Side-chain changes in a minibinder against an Atribacteria host attachment protein

The binder covers a surface of the host attachment protein from an Atribacteria bacterium where helices and loops meet a strand with exposed backbone. Hydrophobic side chains lie there among charged ones, most of them acidic. The binder is 68 residues long and meets this surface with two helices. Binding was never measured, and every structure and outcome described here is a model's prediction.

Target sequence: MEKLFGLWVDHEKAIIVSLIDGSHKVTNVESDIEGRFRLKGGSRSNTPWGIQSATSESKRDFRYIKHLNIYFQHIIDLLKDAKQIYIFGPGEAKFELKKKIEKNNILLDKISDIETTDKLTEPQIVAKVKKYFEEE

Starting binder sequence: QPPPPTPADLQEMRYLADLLGEYAYYASGPEAGSARVRLLRRLIRRTMARLPRDLRRRAREQARRQQQ

Each step modifies the best design so far and is compared with it. Changed residues belong to the binder, and their contact partners, all numbered above 68, belong to the target.

Step 1. Gln11→His, Leu19→Phe and Arg50→Asn are made together. Gln11 hydrogen-bonds to target Lys94, Thr116 and the Pro90 backbone, and rests against Gly91 and Phe95. Leu19 grazes Lys98. Arg50 forms a salt bridge with Asp113, bonds to the Ile114 backbone and lies along Glu115. Predicted binding is much weaker, and the model cannot place the variant reliably. Losing the arginine's charge may contribute, but the effects cannot be separated.

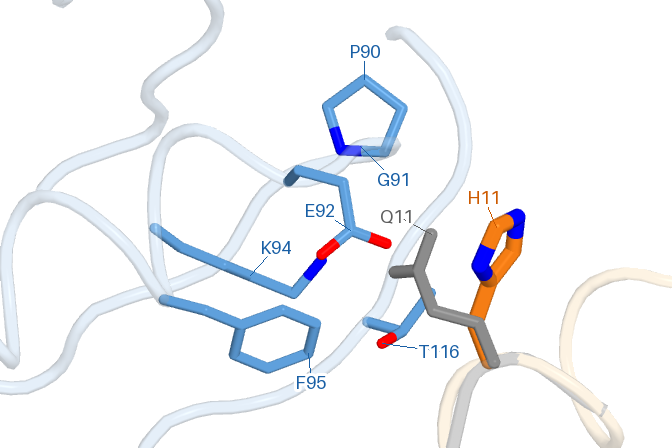
Gln11→His, overlaid on the earlier pose near Pro90, Lys94, Phe95 and Thr116, with the old side chain gray, the new one orange and target residues blue. Dashes in these pictures mark polar contacts in a single prediction; the text goes by what most predictions agree on, which may be fewer bonds.

Step 2. Glu12→Asp shortens a first-helix side chain that lies against target Thr116 and hydrogen-bonds to both its side chain and its backbone. The variant is expected to be a weaker binder. Asp12 keeps only the side-chain bond, and elsewhere the salt bridge from binder Arg46 to Glu136 disappears. The shorter acid probably cannot reach the backbone.

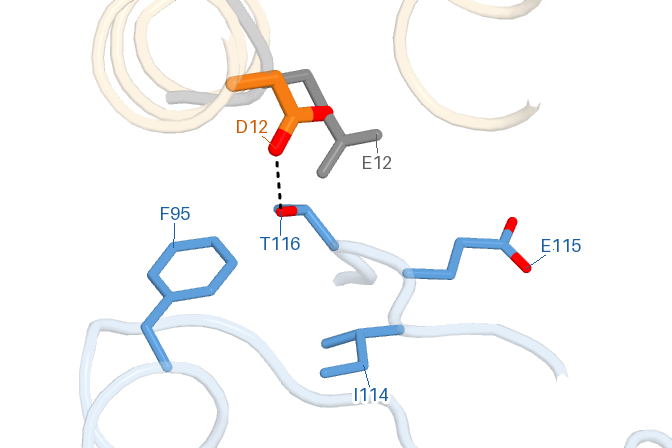
Glu12→Asp beside target Ile114, Glu115 and Thr116.

Step 3. Leu39→Gln, Arg42→Gln and Arg50→Met all fall in the second helix. Leu39 sits against target Ile111, Arg42 bonds to the backbone of Leu108 and Ile111 and touches Ser112, and Arg50 pairs with Asp113. By the model, this design is far less likely to bind. No dependable arrangement emerges, perhaps because a hydrophobic contact and both positive charges go at once.

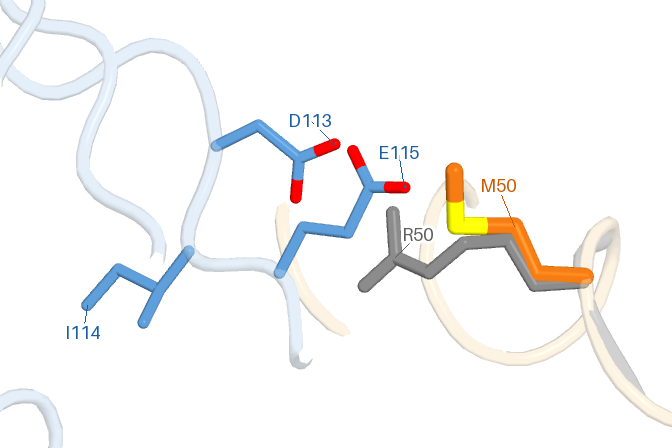
Arg50→Met, overlaid on the earlier pose beside target Asp113, Ile114 and Glu115.

Step 4. Arg42→Asn is made alone, replacing the side chain that bonds to the target backbone at Leu108 and Ile111. The result is a much poorer predicted binder. Asn42 bonds to the Ser112 backbone instead, and the original bonds are gone. Arginine's length and multiple hydrogen-bond donors seem to suit these backbone carbonyls in a way a short amide cannot.

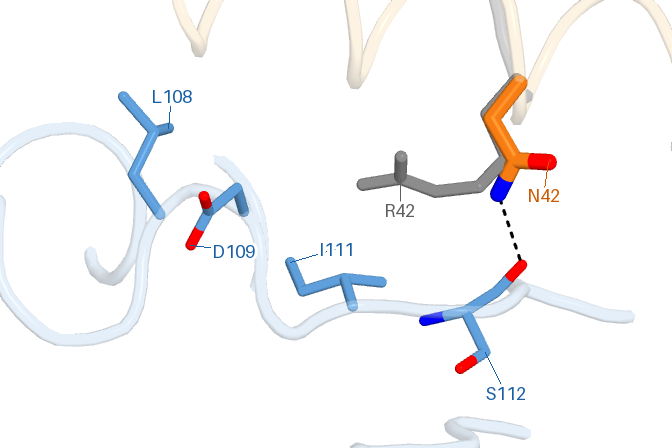
Arg42→Asn with target Leu108, Asp109, Ile111 and Ser112.

Step 5. Tyr15→Met, Leu39→Ser and Arg50→Tyr alter the residues that meet target Phe95, Ile111 and Asp113, respectively. Predicted binding is far weaker, with no trustworthy complex to inspect. Serine offers little hydrophobic surface and tyrosine cannot form a salt bridge, though no individual change can be blamed.

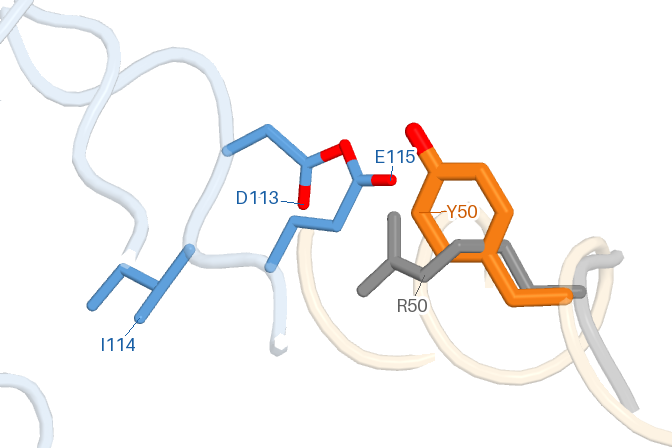
Arg50→Tyr, overlaid on the earlier pose near target Asp113, Ile114 and Glu115.

Step 6. Gln11→Ala, Tyr15→Trp and Arg41→Ala are combined. Gln11 bonds to target Pro90, Lys94 and Thr116, Tyr15 leans on Phe95, and Arg41 has no lasting partner. The variant is expected to be a stronger binder and becomes the best design so far, carrying all three changes forward. Ala11 only brushes Thr116 and Ala41 stays clear of the target, while Trp15 covers Phe95, Lys98 and Ile114. The larger ring plausibly buries more hydrophobic surface, but its contribution is not isolated. The glutamine's bonds appear dispensable in this combination.

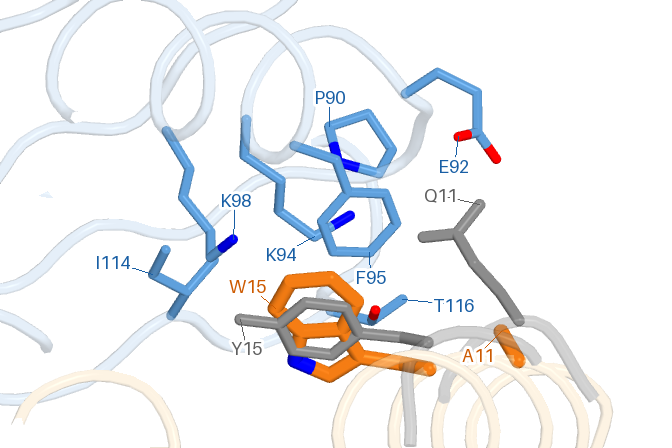
Gln11→Ala and Tyr15→Trp among target Lys94, Phe95, Lys98, Ile114 and Thr116.

Step 7. Ser28→Gly removes a first-helix side chain with no persistent target contact. Predicted binding is essentially unchanged, and Ser28 is retained. Glycine makes no contact either, consistent with a position outside the interface.

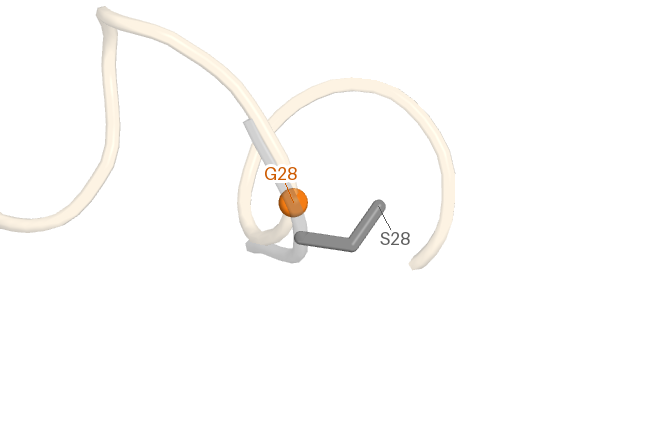
Ser28→Gly, with no target residue close enough to be drawn.

Step 8. Glu12→Ser puts a small hydroxyl in place of the acid bonded to target Thr116. The design is much less likely to bind, by the model. Ser12 holds no steady contact, and the binder shifts on the target. Together with the aspartate result, this suggests that glutamate's reach and carboxylate help anchor the first helix.

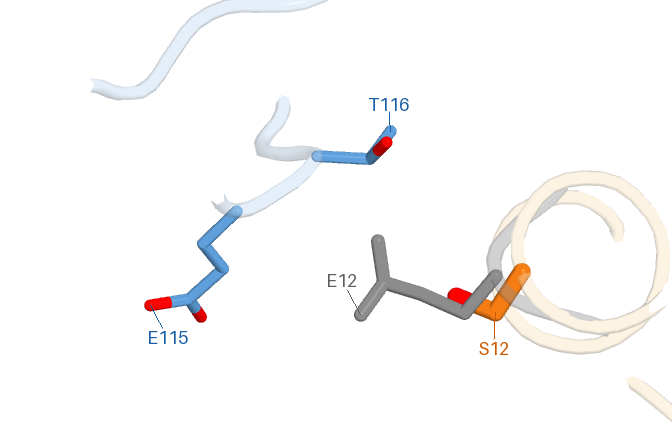
Glu12→Ser near target Glu115 and Thr116.

Step 9. Trp15→Glu, Arg38→His and Arg42→Ile are introduced together. Trp15 covers target Phe95, Lys98 and Ile114, Arg38 forms a salt bridge with Asp109, and Arg42 bonds to the backbone of Leu108 and Ile111. A far poorer predicted binder results, and its placement is uncertain. A charge on the hydrophobic patch, a lost ion pair and lost backbone bonds could each contribute.

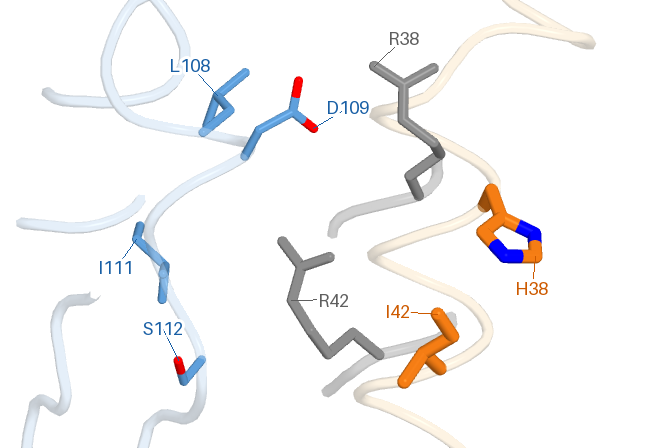
Arg38→His and Arg42→Ile, overlaid on the earlier pose by target Leu108, Asp109 and Ile111.

Step 10. Leu40→Lys, Arg42→Phe and Leu43→Tyr cluster in the second helix. Leu40 just reaches target Lys98, Arg42 holds the backbone at Leu108 and Ile111, and Leu43 nestles against Lys98, Asp113 and Ile114. Predicted binding is much weaker, and the model settles on no clear complex. Phenylalanine cannot supply arginine's hydrogen bonds, and the new lysine may repel Lys98.

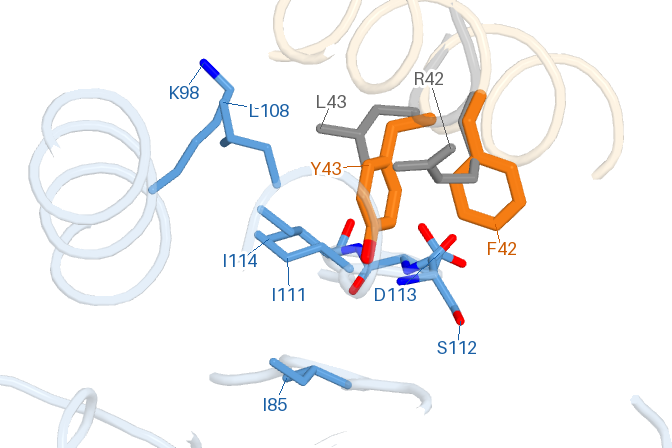
Leu43→Tyr and Arg42→Phe, overlaid on the earlier pose near target Lys98, Leu108, Ile111 and Ile114.

Step 11. Trp15→Val, Arg42→Asp and Arg46→Tyr span both helices. Trp15 lies on the target's Phe95 patch and Arg42 bonds to its backbone. Arg46 bonds to the Ser112 backbone, touches Asp113 and forms a salt bridge with Glu136. The variant is expected to be a far weaker binder. It has no reliable binding position, possibly because valine covers less surface and an acid now faces an acidic region.

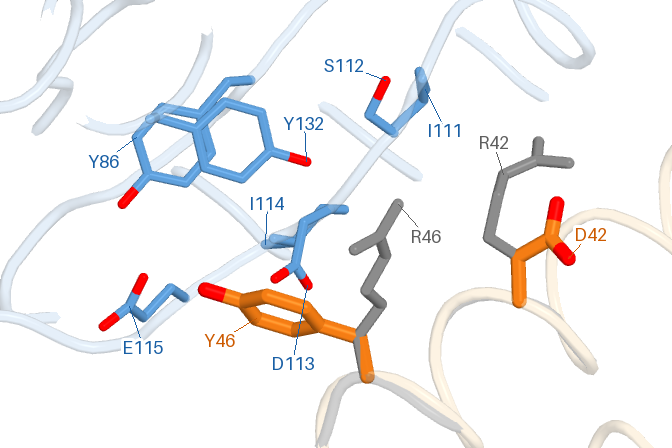
Arg46→Tyr and Arg42→Asp, overlaid on the earlier pose by target Ile111, Ser112, Asp113 and Tyr132.

Step 12. Leu40→Phe enlarges a residue that only skims target Lys98. The model makes this design much less likely to bind. Phe40 gains contact, resting on both Lys98 and Glu102, so the contacts alone do not explain the result. The ring might disturb these charged residues, which pair with binder Glu22 and Arg36.

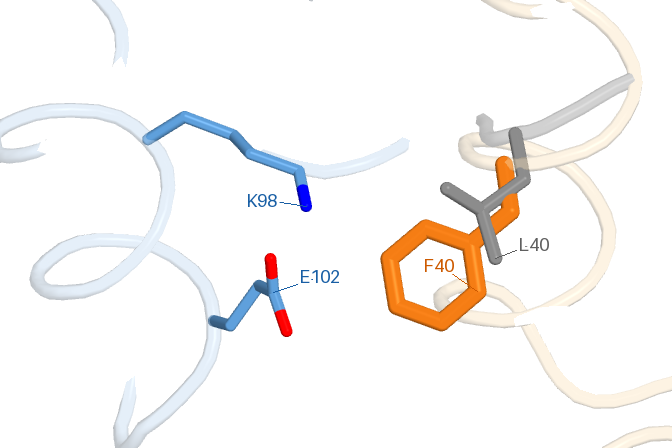
Leu40→Phe beside target Lys98 and Glu102.

Step 13. Leu39→Tyr, Arg42→Leu and Arg50→Asn are applied together. In the best design so far, Leu39 touches target Lys98 and Ile111, Arg42 bonds to the backbone of Leu108 and Ile111, and Arg50 pairs with Asp113. Predicted binding is again far weaker. Without a credible model of the complex, crowding by tyrosine cannot be distinguished from loss of the arginines.

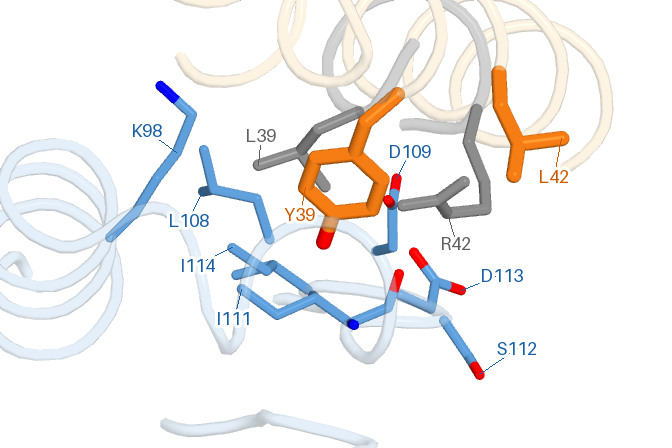
Leu39→Tyr and Arg42→Leu, overlaid on the earlier pose near target Lys98, Leu108 and Ile111.

Step 14. Arg36→Gln neutralizes a second-helix residue that forms a salt bridge with target Glu102. This is a much poorer predicted binder, which the model cannot position with confidence. Glutamine can still donate hydrogen bonds, so arginine's charge or reach probably matters here.

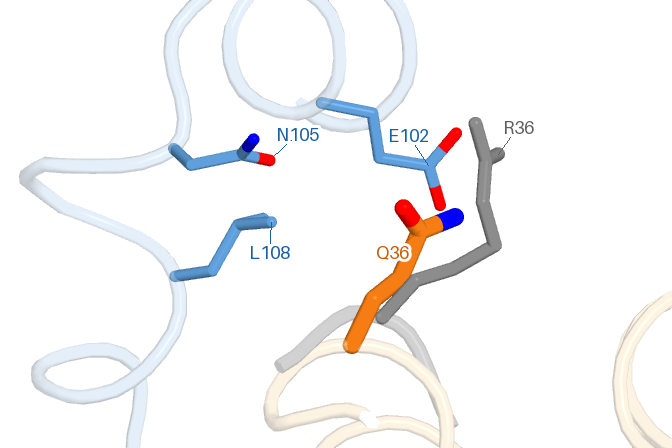
Arg36→Gln, overlaid on the earlier pose near target Glu102, Asn105 and Leu108.

Step 15. Arg36→Glu, Arg42→Gln and Arg46→Ala replace arginines that engage target Glu102, the backbone of Leu108 and Ile111, and Glu136, respectively. The design is far less likely to bind, by the model, and finds no well-defined position. Glu36 would face a like charge, and the helix loses much of the positive charge that presumably complements this surface.

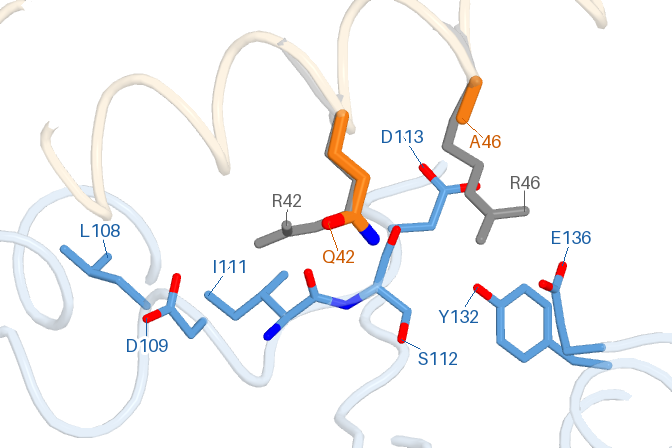
Arg46→Ala and Arg42→Gln, overlaid on the earlier pose by target Leu108, Ile111, Asp113 and Glu136.

Step 16. Leu43→Tyr is now made alone, at the residue lodged against target Lys98, Asp113 and Ile114. The variant is expected to be a much weaker binder. No convincing complex is obtained, suggesting that the space fits leucine but not a long, rigid ring with a polar tip. This change could have been enough to account for step 10.

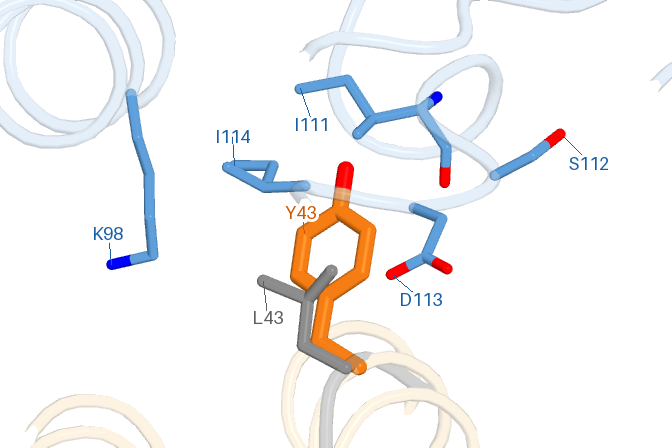
Leu43→Tyr, overlaid on the earlier pose among target Lys98, Asp113 and Ile114.

Step 17. Ala8→Ile enlarges a residue near the start of the first helix that has no regular contact with the target. Predicted binding is stronger, and the variant becomes the best design so far. Ile8 rests against Thr116 and Thr117. The branched hydrophobic side chain probably fills a gap that alanine leaves open, extending the interface beside binder Glu12.

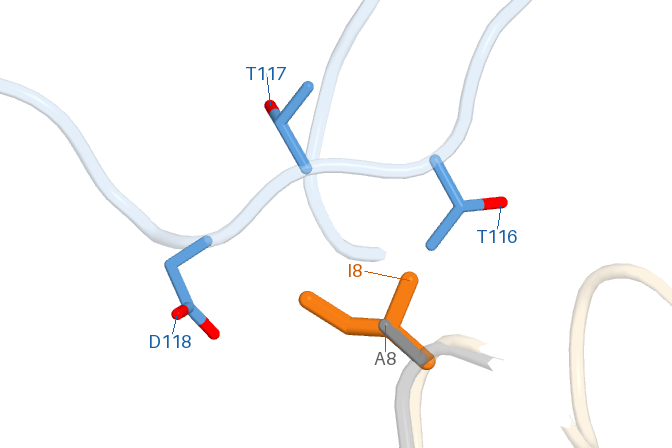
Ala8→Ile beside target Thr116, Thr117 and Asp118.

Step 18. Glu22→Asp shortens a first-helix acid that forms a salt bridge with target Lys98 but also lies near the like-charged Glu102. The variant is about as likely to bind, by the model, and Glu22 is kept. Asp22 has no lasting contact with either residue. The lost attraction and the relieved repulsion may roughly cancel.

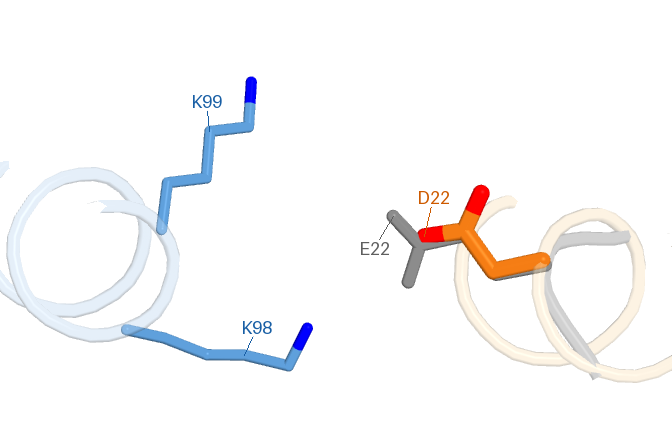
Glu22→Asp near target Lys98 and Lys99.

Step 19. Ile8→His, Leu43→Ile and Arg46→Lys are made together. Ile8 touches target Thr116 and Thr117, Leu43 sits against Lys98, Asp113 and Ile114, and Arg46 lies on Asp113 and pairs with Glu136. The outcome is a far poorer predicted binder, with no reliable placement. The changes at 43 and 46 preserve hydrophobicity and charge, so shape may matter there, although the histidine could equally be responsible.

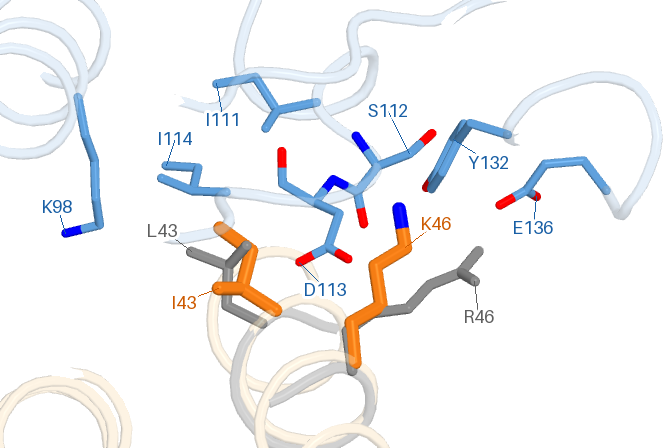
Leu43→Ile and Arg46→Lys, overlaid on the earlier pose near target Lys98, Asp113, Ile114 and Glu136.

The best design overall comes from step 17 and carries Ala8→Ile, Gln11→Ala, Tyr15→Trp and Arg41→Ala. It is expected to be a much stronger binder than the starting design, and its interface is modelled with confidence.

Final binder sequence: QPPPPTPIDLAEMRWLADLLGEYAYYASGPEAGSARVRLLARLIRRTMARLPRDLRRRAREQARRQQQ

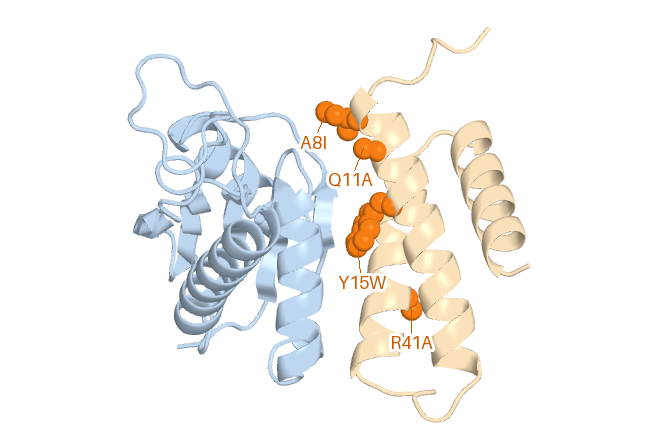
The final complex, with the target pale blue, the binder pale orange and side chains that differ from the start shown as orange spheres.

On the binder's first helix, the predictions favor a hydrophobic isoleucine at 8 against target Thr116 and Thr117, and a full-length glutamate at 12 bonded to Thr116. Tryptophan at 15 over Phe95, Lys98 and Ile114 also appears favorable, though it is tested only alongside alanines at 11 and 41. Positions 22 and 28 tolerate the changes tried.

On the second helix, the predictions favor arginine at 36 for target Glu102, arginine at 42 for the backbone of Leu108 and Ile111, and leucine at 43 against Lys98, Asp113 and Ile114. Binder Leu39 on Ile111 and the salt bridges from Arg38, Arg46 and Arg50 to Asp109, Glu136 and Asp113 also look worth keeping, but they are changed only in combinations. The predictions disfavor shortening Glu12, stripping positive charge from the face that meets the target's acids, and placing aromatic rings at 40 or 43.